The surface covered by this binder was a stretch of helix on a BAG domain-containing protein from Saprolegniaceae. It ran from a cluster of charged side chains, past a tryptophan and some small nonpolar residues, to a loop and the start of another helix. The binder was a helical minibinder of 66 residues.

The target's sequence was: MPSRSRAYSSASEAALQSLNNLQLAIAKLERRVKEIEWQVAVHNATANVPKSELVESKDAIAQMCGSLDKLQFHGVDGIITADLVTGKDDIRDQRKLLNKQCEAIRSTMLSLHAQLTTHVATTSS

The binder started as: SIELLRLLLEFIQENPPESEDAARIFVKLWSKAVIAVKQMDPGVDLGVVEELTRQFERVLEEAARQ

A model of the two together, with the target as the first chain:
Amino acid sequence: MPSRSRAYSSASEAALQSLNNLQLAIAKLERRVKEIEWQVAVHNATANVPKSELVESKDAIAQMCGSLDKLQFHGVDGIITADLVTGKDDIRDQRKLLNKQCEAIRSTMLSLHAQLTTHVATTSS
Amino acid sequence: SIELLRLLLEFIQENPPESEDAARIFVKLWSKAVIAVKQMDPGVDLGVVEELTRQFERVLEEAARQ
Repeated sequence: MPSRSRAYSSASEAALQSLNNLQLAIAKLERRVKEIEWQVAVHNATANVPKSELVESKDAIAQMCGSLDKLQFHGVDGIITADLVTGKDDIRDQRKLLNKQCEAIRSTMLSLHAQLTTHVATTSS
Repeated sequence: SIELLRLLLEFIQENPPESEDAARIFVKLWSKAVIAVKQMDPGVDLGVVEELTRQFERVLEEAARQ
């Protein structure tokens, strides 16, 4: 019996590999955001949190926002599907799903950043 | 309340650290959570806190073996 041949062209396979790599990096970033969410929850439960710890969490969120912007706008949105022959709809759908995930992560990060900004402003050093 | 530690332990069990740096972050986070619980409830059962801490330590030990 002959082996199954590839379902997609080489260009489509490269796009799928790029999307898979981006999906893994976005998932890793989401895990780091969840860790910061826990740090913020513990800060909110702790009396007299040092201002420096709040600033560190805020800076981490700002850095992760920059990383997410690169993954989404340079990475995910950089995958061009207009010239693809095979797998075009699947690749377009996966790109749309990753963009939706990035926007959900960004919403969480913006909420955390706003909470930390308020907390820093009300905390004596 | 002690529930903060129970929920944090569940998160760490479901998301074990993948590196020494992540483990170090979780150790600091656990330590601060214990302090917060003792501040919120000075009468908290320290035996329960110690048991949850042992479970946390087992998660870190298991992750280090992998």

All structures and mutation effects were inferred from a computational model, and none was measured. Each variant was compared with its parent, the best design up to that point.

The predicted effect of E18K with F26W on binding was unfavorable. In the parent, the binder's loop residue Glu18 formed a salt bridge with target Arg31, and Phe26, on the binder's second helix, lay against target Glu35. Lysine would face Arg31 with a like charge, and tryptophan would need more room, but neither could be placed reliably.

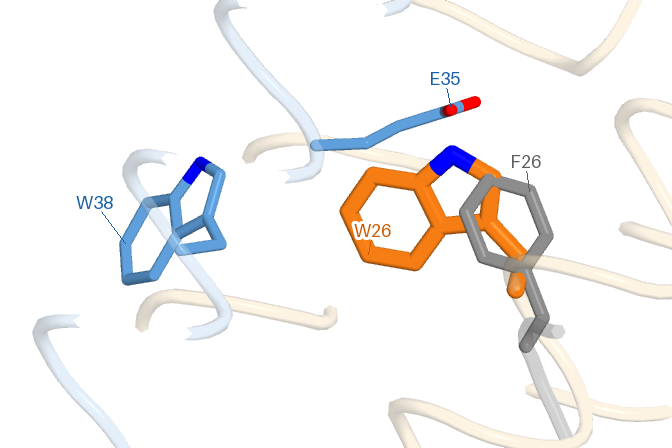
F26W is shown with the old side chain in gray, the new one in orange, and target Glu35 and Trp38 in blue. The close-ups each come from a single predicted structure, whose polar contacts are dashed; some don't hold up in repeat predictions, and the text doesn't count them.

Binding after L4E and L8E was predicted to be much weaker. On the binder's first helix, Leu8 had rested on target Trp38, while Leu4 only grazed that ring and target Ala45. The variant's pose was uncertain, but carboxylates are probably poor substitutes for leucines beside an aromatic face.

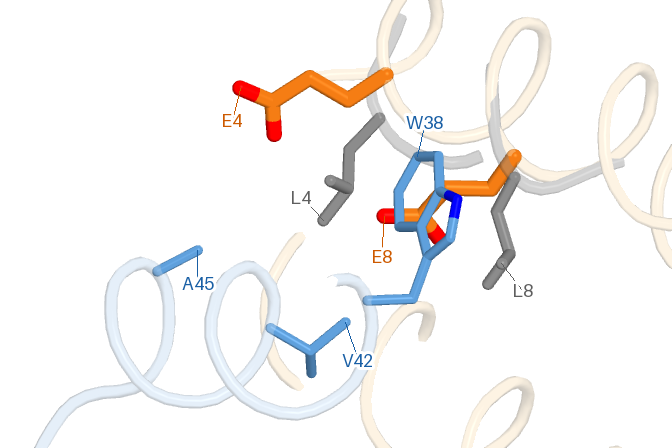
L4E and L8E are laid onto the parent's pose near target Trp38, Val42 and Ala45.

Binding was modelled for F26Y with Q39K, and the pair hurt it. Tyrosine added a hydroxyl to the ring beside target Glu35. Lysine replaced the binder's Gln39, on the second helix, which had hydrogen-bonded to the backbone of target Ala47. Either could have been responsible, and no dependable structure emerged.

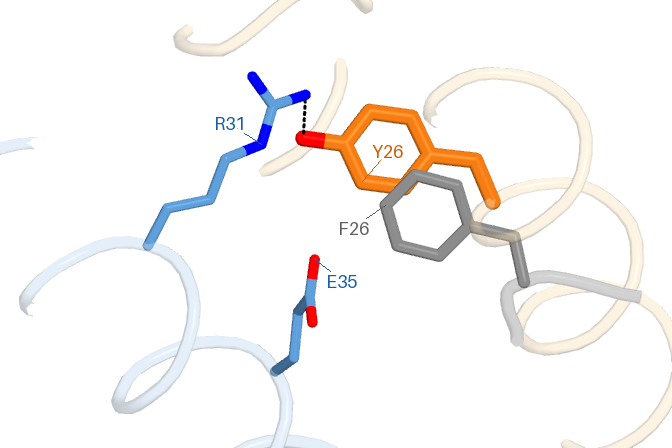
F26Y is shown beside target Arg31 and Glu35.

The mutant carrying E18M and F26L was expected to bind less avidly than the parent. Methionine had no charge to offer target Arg31, and leucine removed the aromatic ring beside target Glu35. Both losses were plausible costs, although the new contacts remained unresolved.

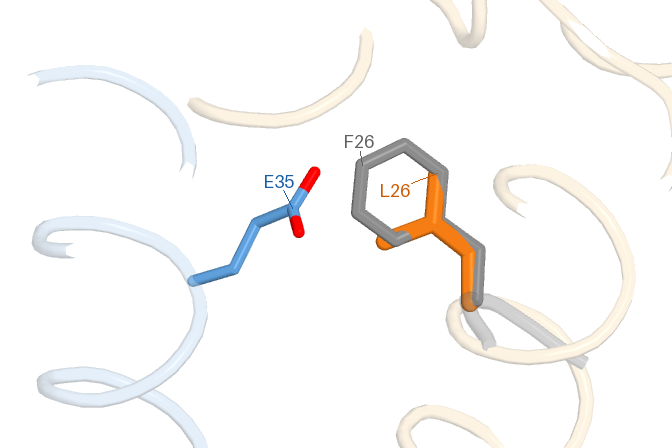
F26L is shown next to target Glu35.

For the A36H variant, predicted affinity fell sharply. The binder's Ala36, on the second helix, had sat against target Ala45. Two alanines can approach very closely, so I suspect the histidine ring, which found no settled position, was too large.

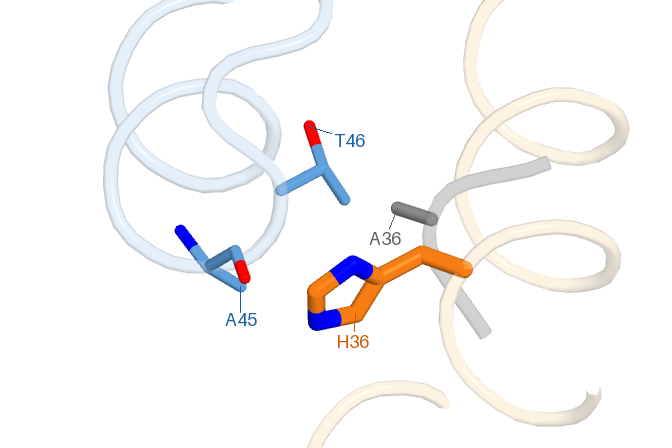
A36H is shown with target Ala45 and Thr46.

The computed effect of L8V with Q39H was strongly unfavorable. Valine shortened the side chain that had reached target Trp38, and it suits a helix less well than leucine. Histidine replaced the amide bonded to the backbone of target Ala47. The model was too unsure of the complex to say which mattered.

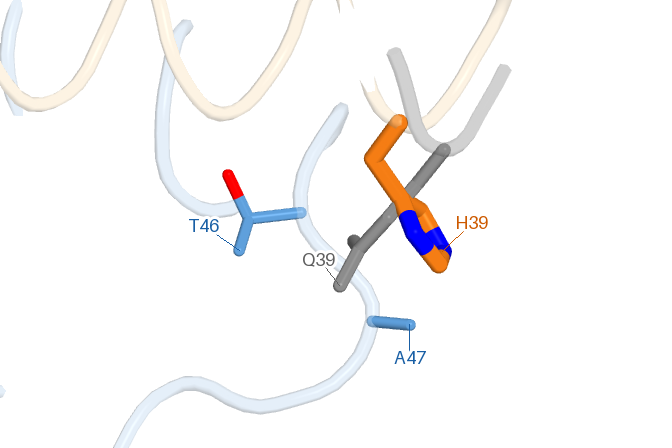
Q39H is shown near target Thr46 and Ala47.

After A36Y, modelled binding was much weaker. A ring had again replaced the methyl group facing target Ala45, and again there was no trustworthy pose. Together with histidine, tyrosine suggested that this position had little room to spare.

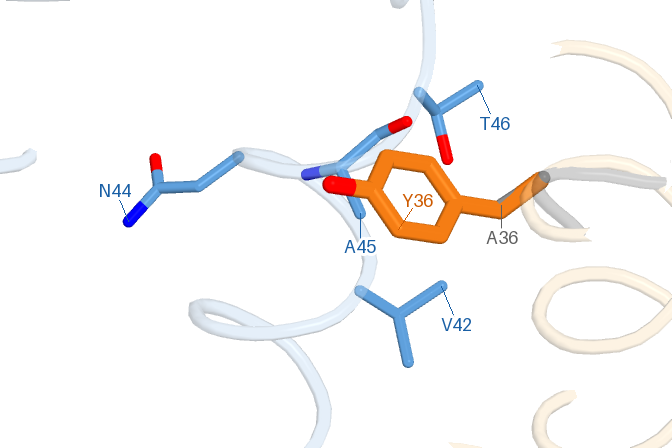
A36Y is overlaid on the parent's pose among target Val42, Asn44, Ala45 and Thr46.

E18G and A36M, evaluated together, badly hurt predicted binding. Glycine gave up the salt bridge to target Arg31 and may have loosened the binder's loop, while methionine brought bulk toward target Ala45. Crowding would fit, but the paired mutations and an uncertain structure left the cause open.

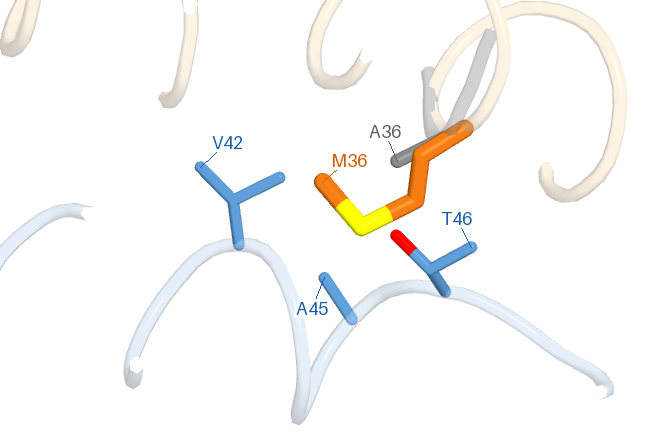
A36M is laid onto the parent's pose beside target Val42, Ala45 and Thr46.

The mutant with E18Q and Q39I was expected to bind far less avidly than the parent. Glutamine kept roughly the shape of glutamate without its charge attraction to target Arg31, and isoleucine's side chain could not hydrogen-bond to target Ala47. No clear pose emerged, perhaps because polar contacts suffered at both ends of the interface.

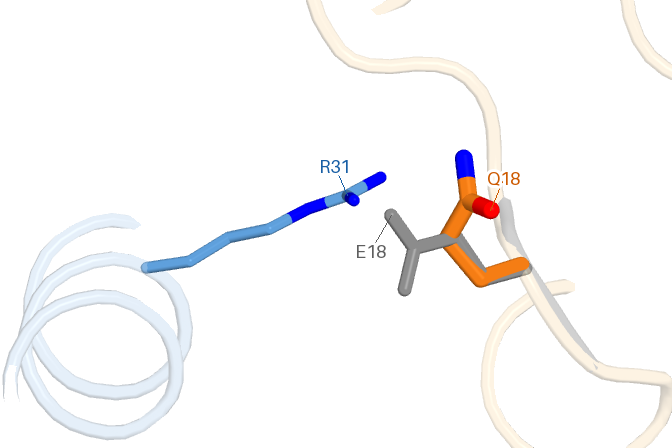
E18Q is overlaid on the parent's pose next to target Arg31.

For the variant with F11V and P16Q, computed affinity dropped steeply. Phe11, on the binder's first helix, had covered target Lys34 and Trp38, and the backbone of the binder's loop residue Pro16 had hydrogen-bonded to target Arg31. The new geometry was unreliable, but valine offered less surface, and losing proline may have made the loop more flexible.

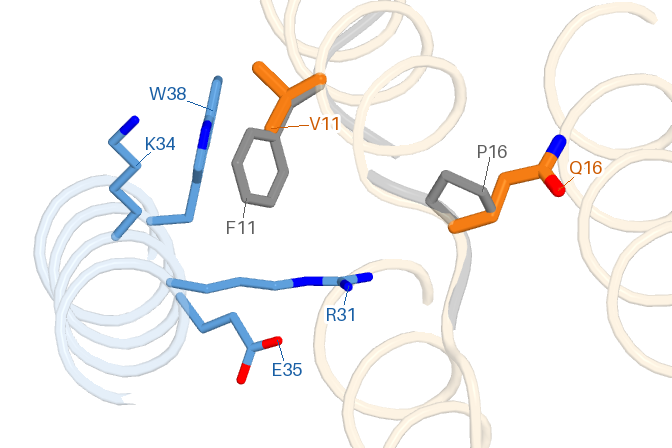
F11V and P16Q are laid onto the parent's pose with target Arg31, Lys34, Glu35 and Trp38.

The predicted effect of A22E with I25R was strongly favorable. On the binder's second helix, Ala22 had made no lasting contact, and Ile25 had only brushed target Gln39. Now the binder's Glu22 formed a salt bridge with target Arg31, and its Arg25 formed one with target Glu35 while also lying against target Arg32.

Each new side chain also sat near a like charge on the target, the glutamate near Glu35 and the arginine near Arg32. The added contacts apparently outweighed that repulsion, and this variant became the parent.

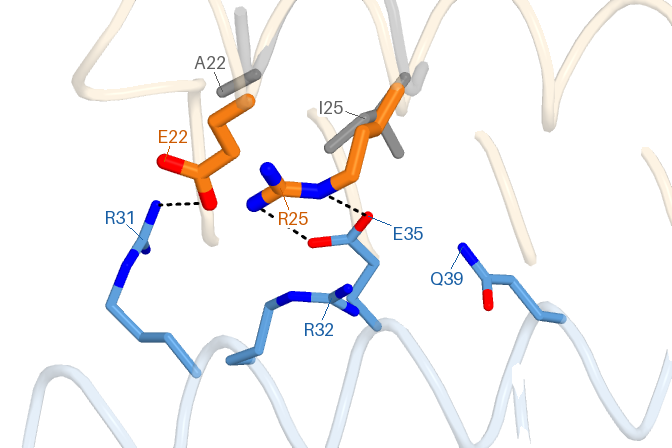
A22E and I25R are shown with target Arg31, Arg32, Glu35 and Gln39.

Binding after E22Y and A33F was predicted to be much weaker than in this new parent. Tyrosine removed a salt bridge to target Arg31. Phenylalanine replaced the binder's Ala33, which in the parent nestled against target Val42 from the second helix. A ring there may have pushed the helices apart, though the model gave no firm arrangement.

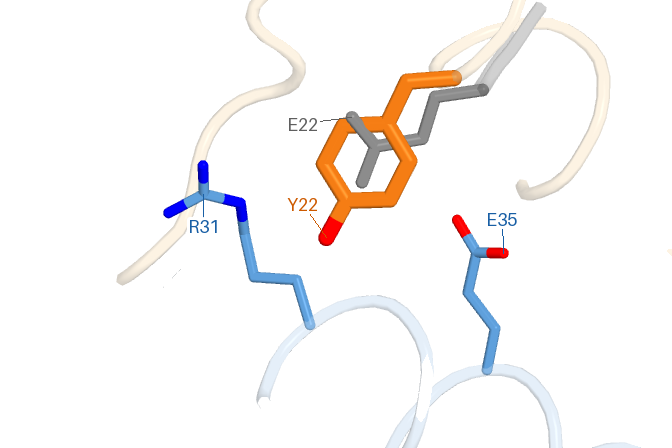
E22Y is shown beside target Arg31 and Glu35.

Binding was modelled for L29Q, which hurt it greatly. Leu29, on the binder's second helix, had touched target Trp38, Gln39 and Val42 at the middle of the site. Glutamine still reached the first two but lost Val42, and farther along, the binder's Gln39 lost its hydrogen bond to target Ala47. A polar amide seemed ill suited to this largely nonpolar patch.

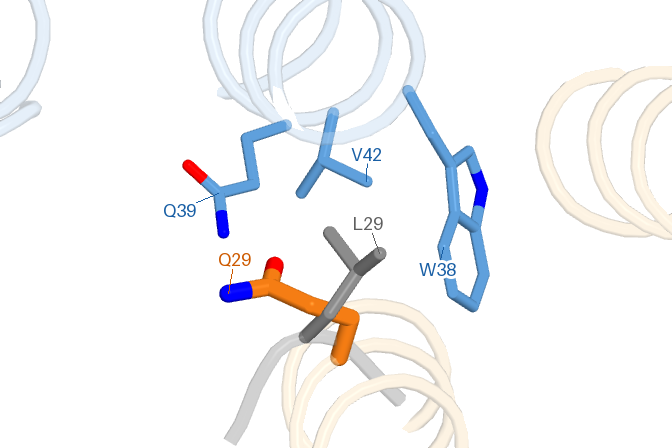
L29Q is shown among target Trp38, Gln39 and Val42.

The mutant carrying L8V and R25M was expected to bind less avidly than the parent. Valine still touched target Trp38. Methionine stayed against target Glu35 but lost the salt bridge and the contact with target Arg32. The binder's Asn15 gained a backbone hydrogen bond to target Arg31, and its Glu22 settled against target Glu35, without making up the difference. The missing charge was a likely cost, though valine may have contributed.

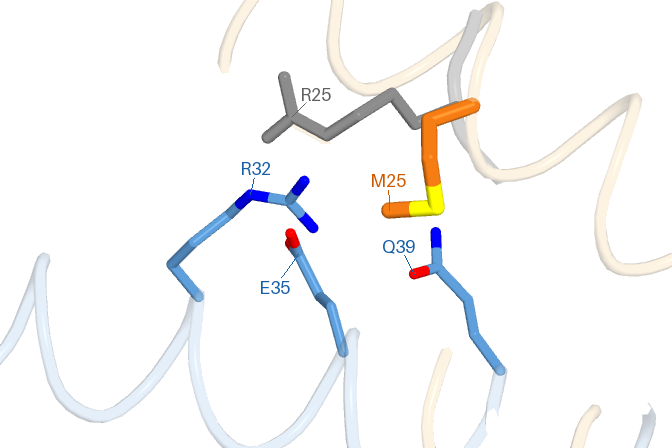
R25M is shown with target Arg32, Glu35 and Gln39.

For the E22Q variant, predicted affinity stayed about level, and the parent was kept. Glutamine traded the salt bridge with target Arg31 for a hydrogen bond to target Glu35, removing a like-charge pairing, while the binder's Glu18 lost its packing against Arg31. Gains and losses may have cancelled, so a charge at binder position 22 appeared dispensable.

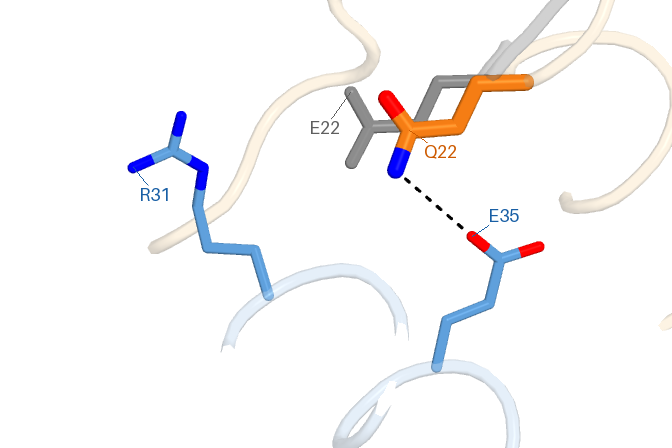
E22Q is shown near target Arg31 and Glu35.

The computed effect of L7G with F26Y was favorable, and both were carried forward. Leu7, on the binder's first helix, had leaned on target Trp38, which glycine scarcely reached. Tyrosine lay against target Glu35 as phenylalanine had. Elsewhere, the binder's Leu4 met target Ala41, and its Gln39 lost the bond to target Ala47. These contacts did not readily explain the gain. F26Y had also appeared in a poorer variant, with Q39K and a different parent, so neither mutation could be credited alone.

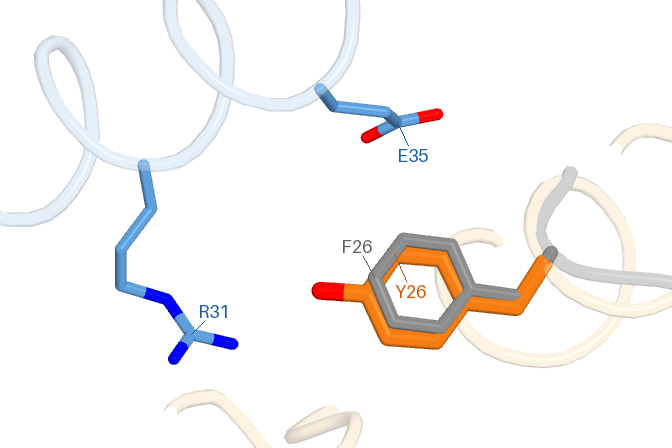
F26Y is shown with target Arg31 and Glu35.

Binding after K32R was predicted to be stronger, and the mutation was kept. Lys32, on the binder's second helix, had formed a salt bridge with target Glu53. Arginine preserved it and also lay along the target's loop at Asn48, Val49 and Pro50, making a backbone hydrogen bond with Asn48. Its broad guanidinium group probably let it engage the acid and the loop together. Meanwhile, the binder's Gln39 came against target Thr46, while its Leu4 and Ala36 drew away from target Ala41 and Ala45, respectively.

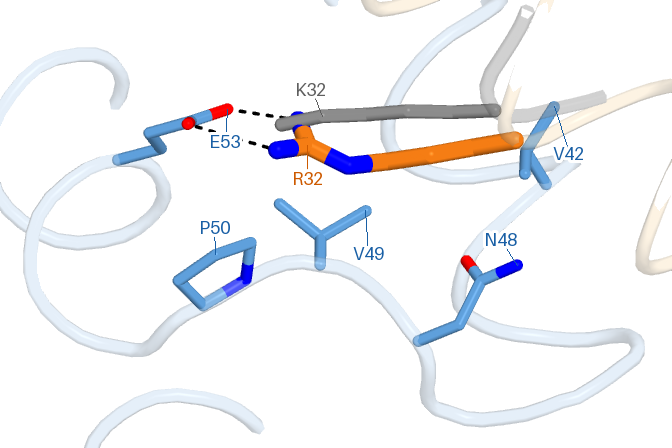
K32R is shown among target Val42, Asn48, Val49, Pro50 and Glu53.

That variant was the best overall, with predicted binding far better than the start. It carried L7G, A22E, I25R, F26Y and K32R, and its sequence was: SIELLRGLLEFIQENPPESEDEARRYVKLWSRAVIAVKQMDPGVDLGVVEELTRQFERVLEEAARQ

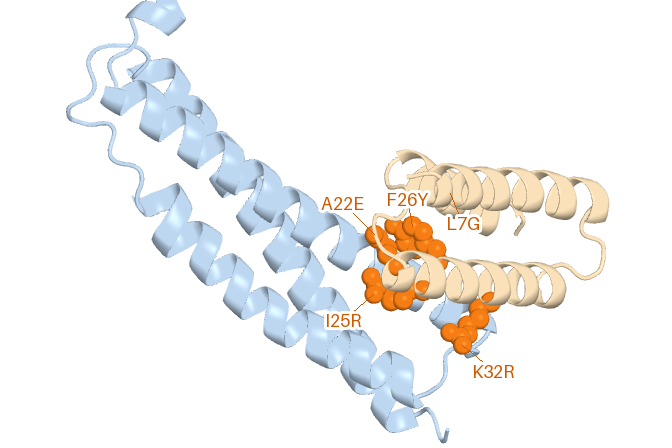
The final complex is shown with the target in pale blue, the binder in pale orange, and the side chains that differ from the start as orange spheres.

So what did this target want from a binder? The predictions favored a nonpolar center, with the binder's Leu4, Leu8, Phe11 and Leu29 gathered around target Trp38. The clearest evidence was for Leu29, which also reached target Val42. At the charged end, they favored the binder's Glu18 facing target Arg31 and its Arg25 facing target Glu35, although both were changed only in paired mutations. Binder position 22 accepted glutamate or glutamine, and the best design had tyrosine at 26. At the other end, arginine at binder position 32 did better than lysine, reaching both target Glu53 and the neighboring loop.

The predictions argued against charged or polar replacements for the leucines around target Trp38, and against bulky side chains at binder position 36, and possibly 33, where alanine seemed to let the helices sit close.